The target is a DsrH/TusB family sulfur relay protein from Kangiella, or possibly one domain of it.

Target sequence: MKTLYILNNPQLFNQCSSAMNEEDALLLIENAVLLSDQLEPRPNYFVLEEDLIARGLNNNLEWQTKNYEGFVQLTLDCDKSVSWL

Starting nanobody (VHH), numbered sequentially along the chain: QVQLQESGGGLVQAGGSLRLSCAASGHTISTYSVGWFRQAPGKEREFVGAINLLMDSTSYADSVKDRFTISRDNAKNTVYLEMNNLKPEDTAVYYCAAGRVLDTRIRDEDSYDYWGQGTQVTVSS

Co-folded model of the target and the binder:
């Protein structure tokens, strides 16, 4: 079972990541996209491009990005999603 | 652009407590990491602890774990180091440092961009 975790609060990252299994996916949205400047990218970590652009972030650590269409596809590729707010 | 000023150092007897402050000016540090480092006479500067203000997470050196606590006051743009059960070995100049530090390099002093001038802590027997 593959779960998509959707995180919008950077202060909840450690709690969220400890709940994830190895096969799960993480999508950073809203203010959580700021984490993409402080955490190393991983194959299962994604960041919403629209929210990076809205905050003027350059994605210097080269996290994998998704736009809104990609967000929909990521949700469809997972068995369920959890909003970690 | 960020200027840091430590305060709160002084002389204290072993077993006592002190709280150090690291006040930042120039820009808010609310998305930065803030580290505390210390240097005893004749020794290299060593990591004491850090807070990632974005993630609200802390990390401590083993030698101070459970005795020292880092906290923050966002309204004052200030980070604190509360030191309890102080030992003569804790005698050092304490520095705060700030930057957008990779979480895996939080203990690495070279990862921090801004430094205070230090405050002396002396713990007597």
């Amino acid at each position: 079972m593959k779960t998509l975790y959707i995180l919008n609060n950077p202060q909840l990252f450690n709690q969220c990541s400890s709940a994830m299994n190895e096969e799960d996916a993480l999508l950073l949205i809203e203010n959580a996209v700021l984490l993409s400047d402080q955490l190393e990218p991983r194959p299962n970590y994604f960041v919403l491009e629209e929210d990076l652009i809205a905050r003027g972030l350059n994605n210097n650590l080269e996290w994998q990005t998704k736009n809104y269409e990609g967000f929909v596809q990521l949700t469809l590729d997972c068995d369920k999603s959890v909003s970690w707010l | 652009q960020v200027q840091l000023q430590e305060s709160g150092g002084g002389l204290v007897q072993a077993g006592g407590s002190l709280r150090l402050s690291c006040a930042a000016s120039g820009h808010t540090i609310s998305t930065y990491s803030v580290g505390w480092f210390r240097q005893a006479p004749g020794k290299e500067r060593e990591f004491v602890g850090a807070i990632n203000l974005l993630m609200d997470s802390t990390s401590y050196a083993d030698s101070v774990k459970d005795r020292f606590t880092i906290s923050r006051d966002n309204a004052k743009n200030t980070v604190y180091l509360e030191m309890n059960n102080l030992k003569p070995e804790d005698t050092a100049v304490y520095y705060c440092a700030a930057g957008r530090v990779l979480d895996t390099r939080i203990r690495d002093e070279d990862s921090y961009d801004y430094w205070g001038q230090g405050t002396q802590v002396t713990v007597s027997s």

All the structures and binding effects described here are computed, and none has been measured.

## Step 1: An acid in CDR3

Can you tell how binding shifts, if at all, with D110N?

Prediction: It stays about the same. Neither aspartate nor asparagine at binder position 110 makes steady contact with the target, so the charge probably matters little. The starting design remains the parent, the design on which the next change is made.

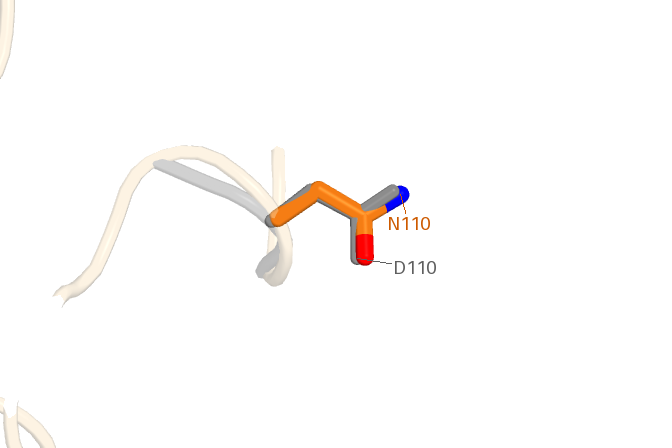
D110N, with no target residue near enough to draw; close-ups show the old side chain in gray, the new in orange and target residues in blue. The close-ups each come from a single predicted structure, whose polar contacts are dashed; a bond that most other predictions lack is treated as absent in the text.

## Step 2: All three loops

Is binding better or worse with T31D/M55I/I106Y?

Prediction: Much worse. In the parent, the backbone of T31 hydrogen-bonds to the target's Q38, M55 rests against the target's F13 and L35, and I106 has no lasting contact. The variant cannot be placed reliably on the target, and no single change can be blamed.

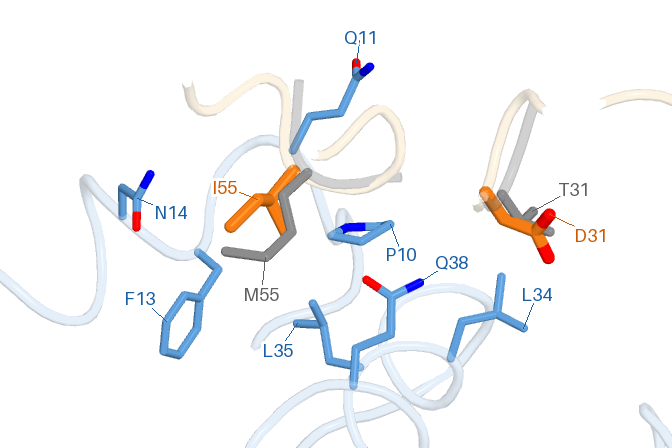
M55I and T31D, with target residues including F13, L35 and Q38.

## Step 3: An arginine in CDR3

Is R100T likely to strengthen binding?

Prediction: No, it probably weakens it greatly. The binder's R100 only grazes the target's D37, yet with threonine the binding pose becomes uncertain. Losing a positive charge near an acid may matter in this parent, but so light a contact hardly explains the drop.

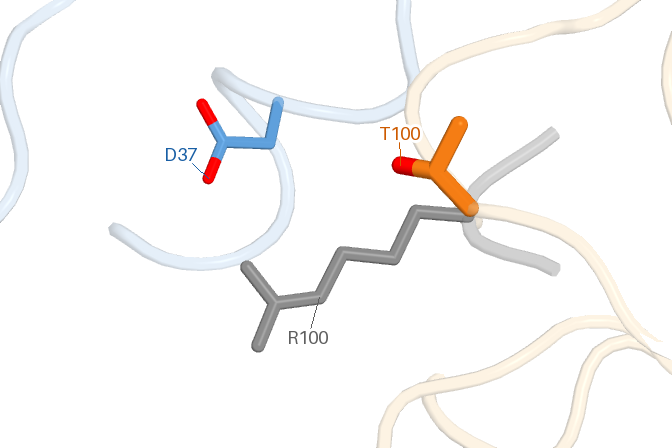
R100T laid onto the parent's pose, beside the target's D37.

## Step 4: Serine at 100

Is the R100S variant a worse binder than the parent?

Prediction: Yes, far worse. Serine, like threonine, is short and uncharged, and it too leaves no dependable pose. Since serine is unbranched, threonine's branching alone seems an unlikely cause of the previous result. The parent keeps R100 beside the target's D37.

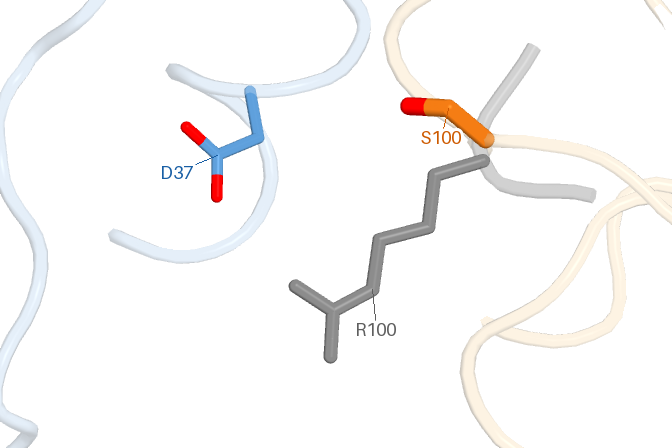
R100S overlaid on the parent's pose, near the target's D37.

## Step 5: A leucine in CDR2

Does L53Y compromise recognition of the target?

Prediction: Yes, severely. The binder's L53 just brushes the target's Q11, and with tyrosine no clear binding arrangement emerges. The larger ring might crowd the interface or reshape CDR2, though the contacts do not settle this.

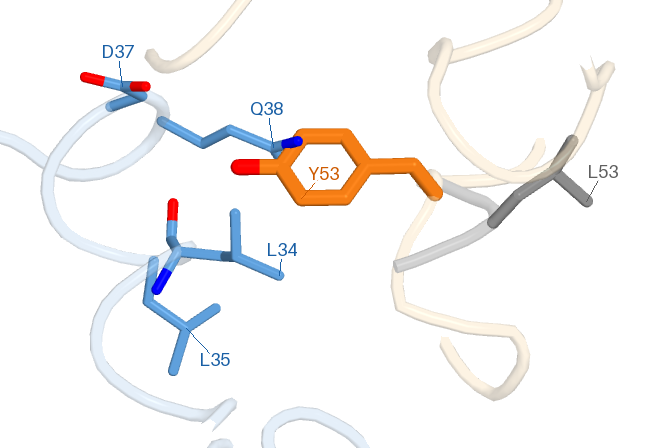
L53Y set on the parent's pose, with the target's L34, L35, D37 and Q38.

## Step 6: A threonine in CDR3

Which way, if any, does binding shift with T104I?

Prediction: It shifts downward. The binder's T104 lies at the edge of contact with the target's E40, and the isoleucine variant has no trustworthy pose. Isoleucine puts hydrocarbon where a hydroxyl was, plausibly a poorer neighbor for a carboxylate.

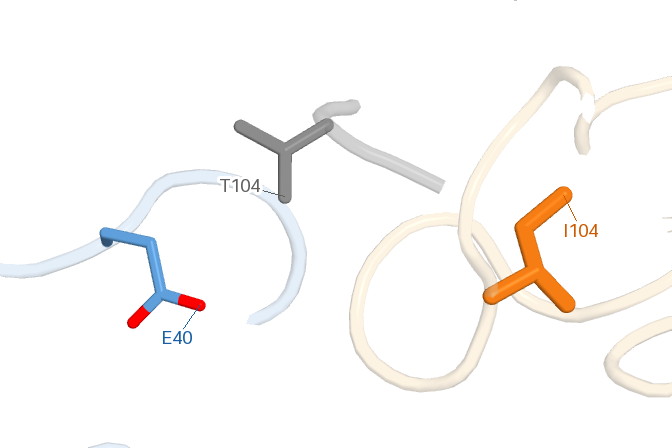
T104I laid onto the parent's pose, next to the target's E40.

## Step 7: Position 103 in CDR3

Is binding worse or better with D103Q?

Prediction: Better. Glutamine keeps the aspartate's backbone-to-backbone hydrogen bond with the target's Q38 and its packing against the target's L39. In CDR2, the binder's M55 gains contact with that same L39, while L54 loses its packing on the target's Q38.

The contacts at 103 itself do not explain the gain. One inference is that a neutral amide sits more comfortably than an acid near the target's negatively charged D37 and E40. The D103Q variant becomes the parent.

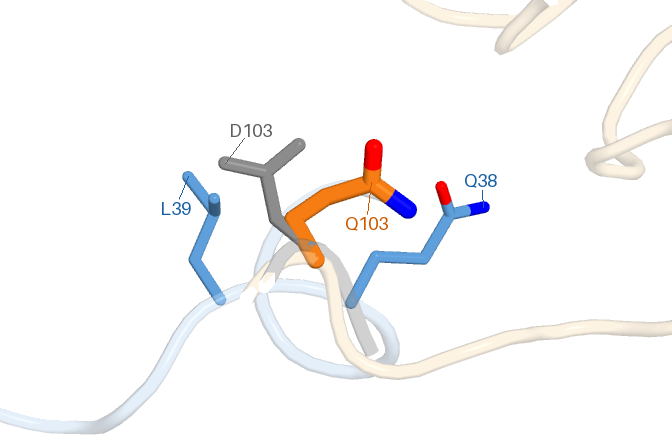
D103Q, with the target's Q38 and L39.

## Step 8: CDR2 and CDR3 together

Is L54I/M55E/V101Q likely to strengthen binding?

Prediction: No, it probably weakens it sharply, and the pose is left unresolved. In the parent, L54 packs against the target's P10, L34 and L35, and M55 against its F13, L35 and L39. The binder's V101 scarcely meets the target's Q38. Pressing glutamate into a nonpolar patch should be costly, but its effect cannot be separated from the other changes.

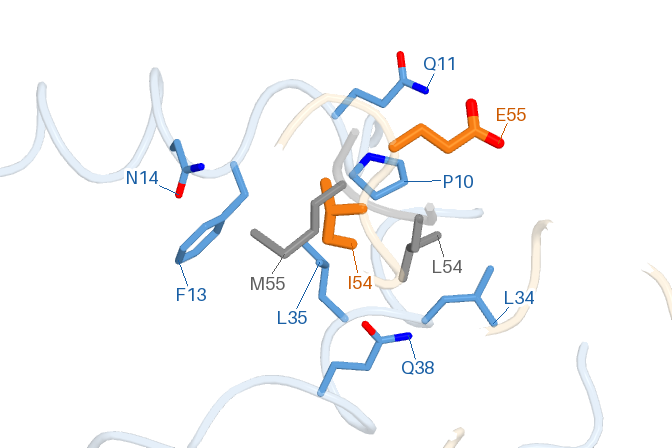
L54I and M55E on the parent's pose, with target residues including P10, F13, L34 and L35.

## Step 9: Positions 54, 56 and 102

Does the L54T/D56W/L102E variant bind worse than the parent?

Prediction: Yes, much worse, with no convincing placement on the target. Threonine offers less nonpolar surface than L54 to the target's P10, L34 and L35. Tryptophan adds bulk where D56 meets the target's Q11. Glutamate replaces L102, which lies against the target's L39 and E40, and so may set acid against acid. Any of these could contribute.

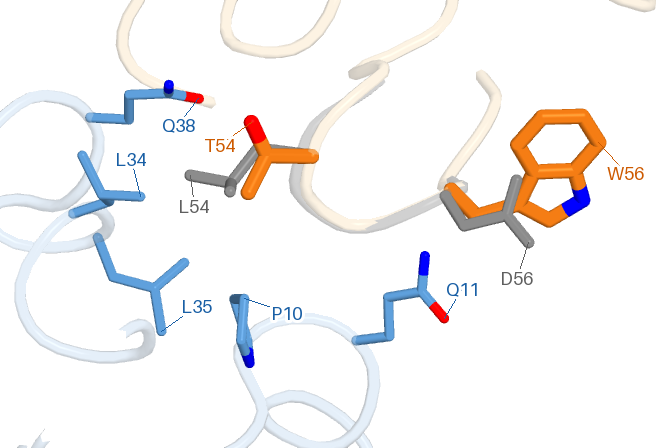
L54T and D56W overlaid on the parent's pose, with the target's P10, Q11, L34, L35 and Q38.

## Step 10: The methionine in CDR2

Does M55I on its own compromise recognition?

Prediction: Yes, badly. The parent's M55 reaches the target's F13, L35 and L39, whereas isoleucine yields no reliable complex. Both residues are hydrophobic, so shape probably matters: methionine is long and flexible, while isoleucine branches next to the backbone. This change may also account for step 2, although the parent there was different.

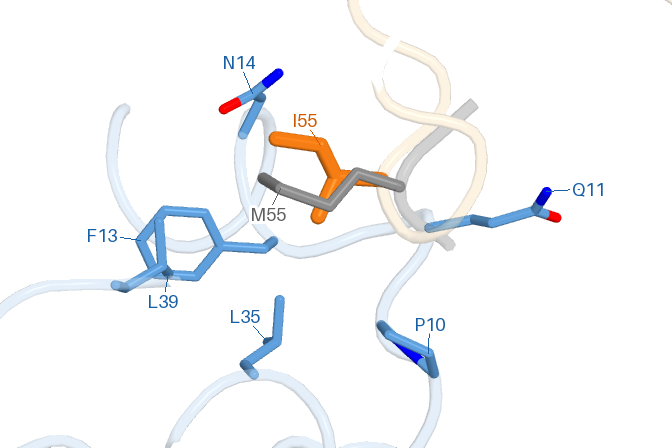
M55I, with target residues including F13, L35 and L39.

## Step 11: Glutamate at 100

How does binding shift, if at all, with R100E?

Prediction: It shifts far downward. In the current parent, R100 forms a salt bridge with the target's D37. Glutamate would turn that attraction into repulsion, a plausible reason why the variant finds no settled pose.

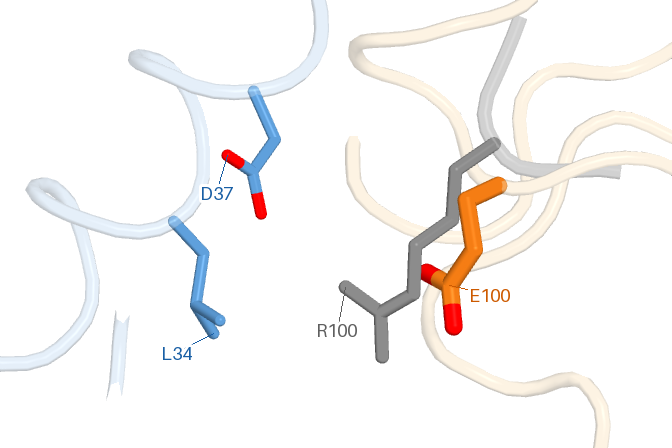
R100E set on the parent's pose, near the target's L34 and D37.

## Step 12: A serine in CDR2

Is binding better or worse with S57T?

Prediction: Better. Serine and threonine at binder position 57 both make only glancing contact with the target's N14, so the contacts offer no explanation. Threonine retains the hydroxyl and adds a methyl group, which might steady the backbone. S57T joins D103Q in the parent.

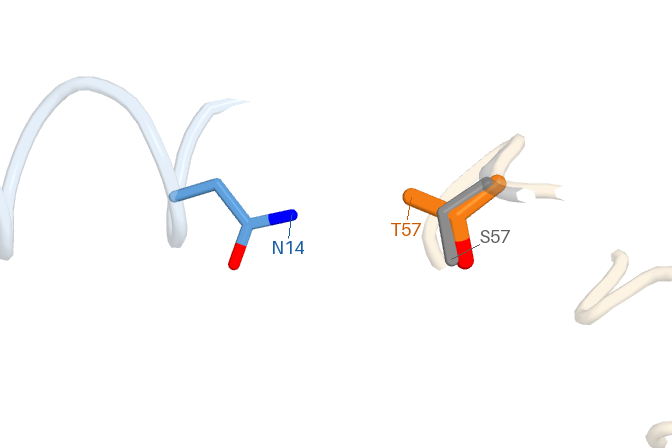
S57T, beside the target's N14.

## Step 13: CDR1 and CDR3 together

Is T31A/R100P/L102F likely to strengthen binding?

Prediction: No, it probably weakens it a great deal, and the pose cannot be trusted. Alanine could in principle keep T31's backbone hydrogen bond to the target's Q38. Proline, however, removes R100's salt bridge to the target's D37 and constrains the loop. Phenylalanine puts a rigid ring where L102 fits against the target's Q38, L39 and E40. Their individual effects are unknown.

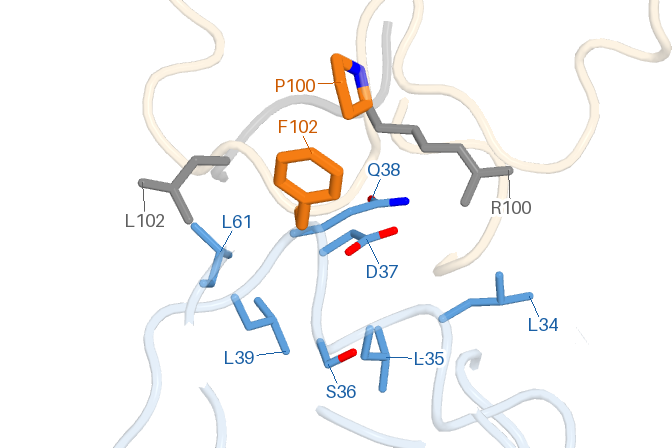
L102F and R100P laid onto the parent's pose, with target residues including D37, Q38, L39 and L61.

## Step 14: Positions 56, 100 and 104

Is the D56N/R100T/T104S variant a worse binder than the parent?

Prediction: No, it is better. N56 packs on the target's Q11 as aspartate did. T100 gives up the salt bridge and instead packs against the target's D37 and Q38. S104 hydrogen-bonds to the target's E40, which threonine only skimmed.

Recall that R100T alone was strongly unfavorable in step 3. Here it comes with two companions and a parent carrying S57T/D103Q, so its effect appears to depend on context. Perhaps arginine's charge matters less once the binder's acids at 56 and 103 are gone. No single change can take the credit, and all three are carried forward.

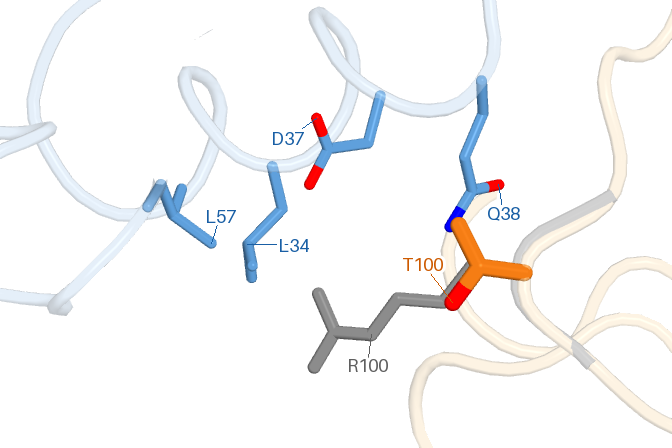
R100T, with the target's L34, D37, Q38 and L57.

## Step 15: Methionine at 102

Does L102M compromise recognition of the target?

Prediction: Yes, substantially. Methionine keeps leucine's contacts with the target's L39 and E40 and also reaches the target's L61. Meanwhile, the binder's S104 loses its hydrogen bond to the target's E40. The longer side chain may disturb the loop's fit, so an added contact need not mean a better design. L102 stays.

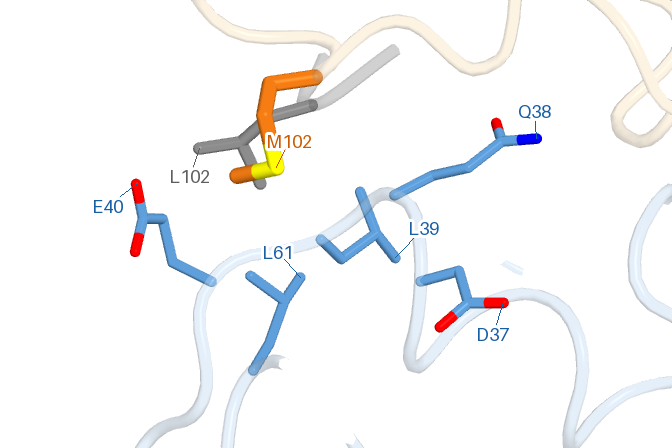
L102M, with the target's D37, Q38, L39, E40 and L61.

## Step 16: Positions 54, 103 and 104

Can you say how binding shifts with L54Y/Q103S/S104K?

Prediction: It shifts steeply downward, and the binder's placement becomes doubtful. Tyrosine may be too large for L54's place against the target's P10, L34 and L35. Serine could keep Q103's backbone bond to the target's Q38, but has less surface to pack on Q38 and L39. Lysine might pair with the target's E40, yet is much longer than the serine bonded there. The cause cannot be narrowed to one change.

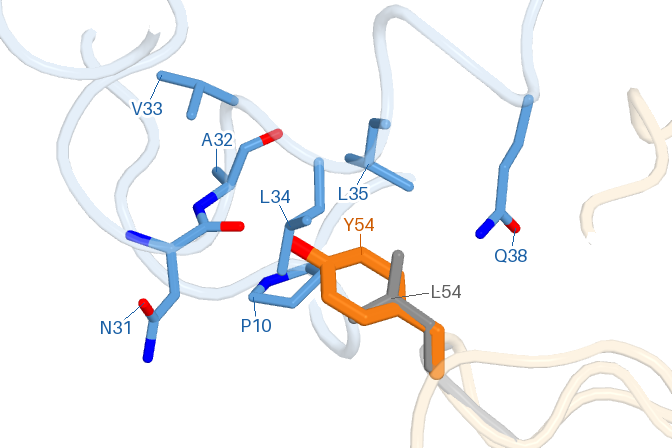
L54Y on the parent's pose, with target residues including P10, L34 and L35.

## Step 17: Tyrosine at 55

Is binding worse or better with M55Y?

Prediction: Far worse. The parent's M55 lies against the target's F13 and L35. Although an aromatic partner for phenylalanine sounds attractive, the variant gives no credible pose. Together with M55I, this suggests that the patch suits a slender, flexible side chain better than a branch or a ring.

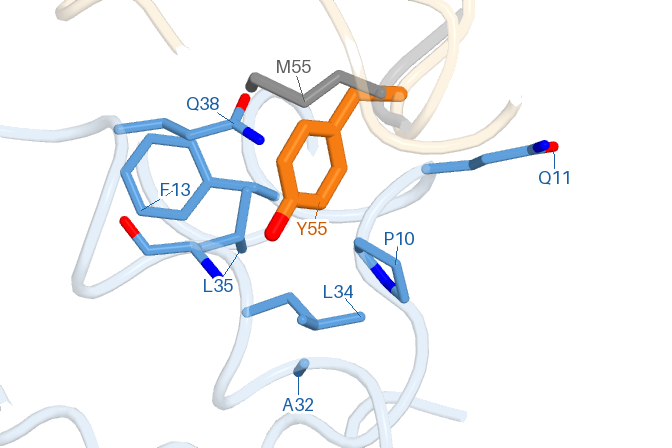
M55Y overlaid on the parent's pose, with target residues including F13 and L35.

## Step 18: Asparagine at 104

Is S104N likely to strengthen binding?

Prediction: No, it probably weakens it. Asparagine still hydrogen-bonds to the target's E40, and the binder's L102 gains packing on the target's Q38, so no lost contact explains the decline. The larger amide may make the bond with less favorable geometry. S104 is retained.

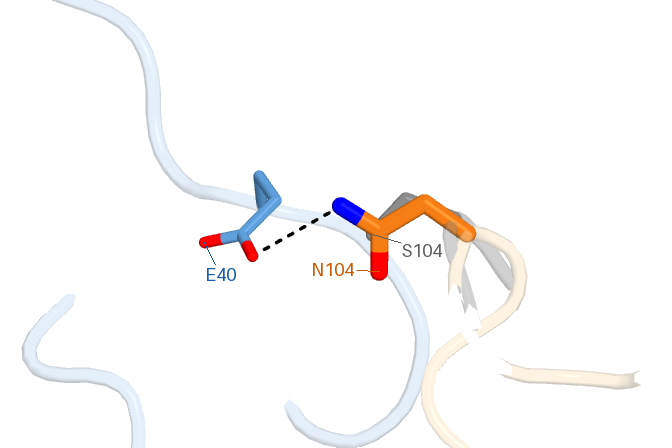
S104N, beside the target's E40.

## Step 19: Serine at 102

Is the L102S variant worse at binding than the parent?

Prediction: Yes, by a wide margin. Serine is too small to cover the target's L39 and E40 as leucine does, and no well-defined complex results. Since methionine also fared poorly, the position seems to need leucine's shape as well as its hydrophobicity.

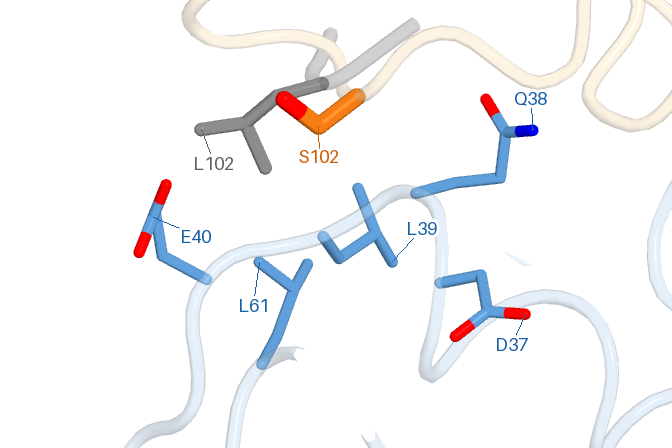
L102S laid onto the parent's pose, with the target's D37, Q38, L39, E40 and L61.

## What this target wants

The best design is the parent from step 14, carrying D56N/S57T/R100T/D103Q/T104S. It is predicted to bind far better than the start, and its interface is modelled with confidence.

Final sequence: QVQLQESGGGLVQAGGSLRLSCAASGHTISTYSVGWFRQAPGKEREFVGAINLLMNTTSYADSVKDRFTISRDNAKNTVYLEMNNLKPEDTAVYYCAAGTVLQSRIRDEDSYDYWGQGTQVTVSS

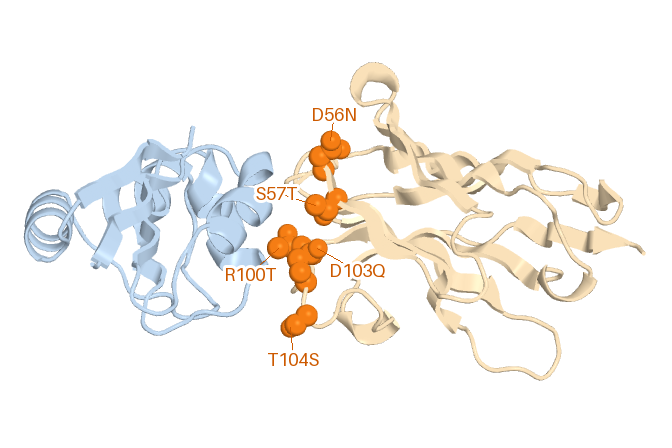
The final complex, with the target in pale blue, the binder in pale orange and side chains that differ from the start as orange spheres.

The predictions favor a closely fitted nonpolar pair in CDR2: L54 on the target's P10, L34 and L35, and M55 on its F13 and L35. The case for methionine is firmer, since L54 was only changed alongside other residues. Nearby, they favor threonine over serine at binder position 57 and accept N56 against the target's Q11.

The target's Q38 anchors the polar contacts, forming hydrogen bonds with the binder's N52 and the backbones of T31 and Q103. Along the target's stretch from D37 to E40, the predictions favor an uncharged face on CDR3: leucine at 102, glutamine in place of aspartate at 103, and a small hydroxyl side chain at 104 for the target's E40. T100 fits against the target's D37 and Q38 in the final combination, although replacing arginine alone was unfavorable in earlier parents.

The predictions argue against tyrosine at binder position 53, a branch or ring at 55, an acid at 100, methionine or serine at 102, and isoleucine or asparagine at 104. They favor preserving the fit of the hydrophobic residues and adjusting the polar ones around them, with each change judged in the context of its parent.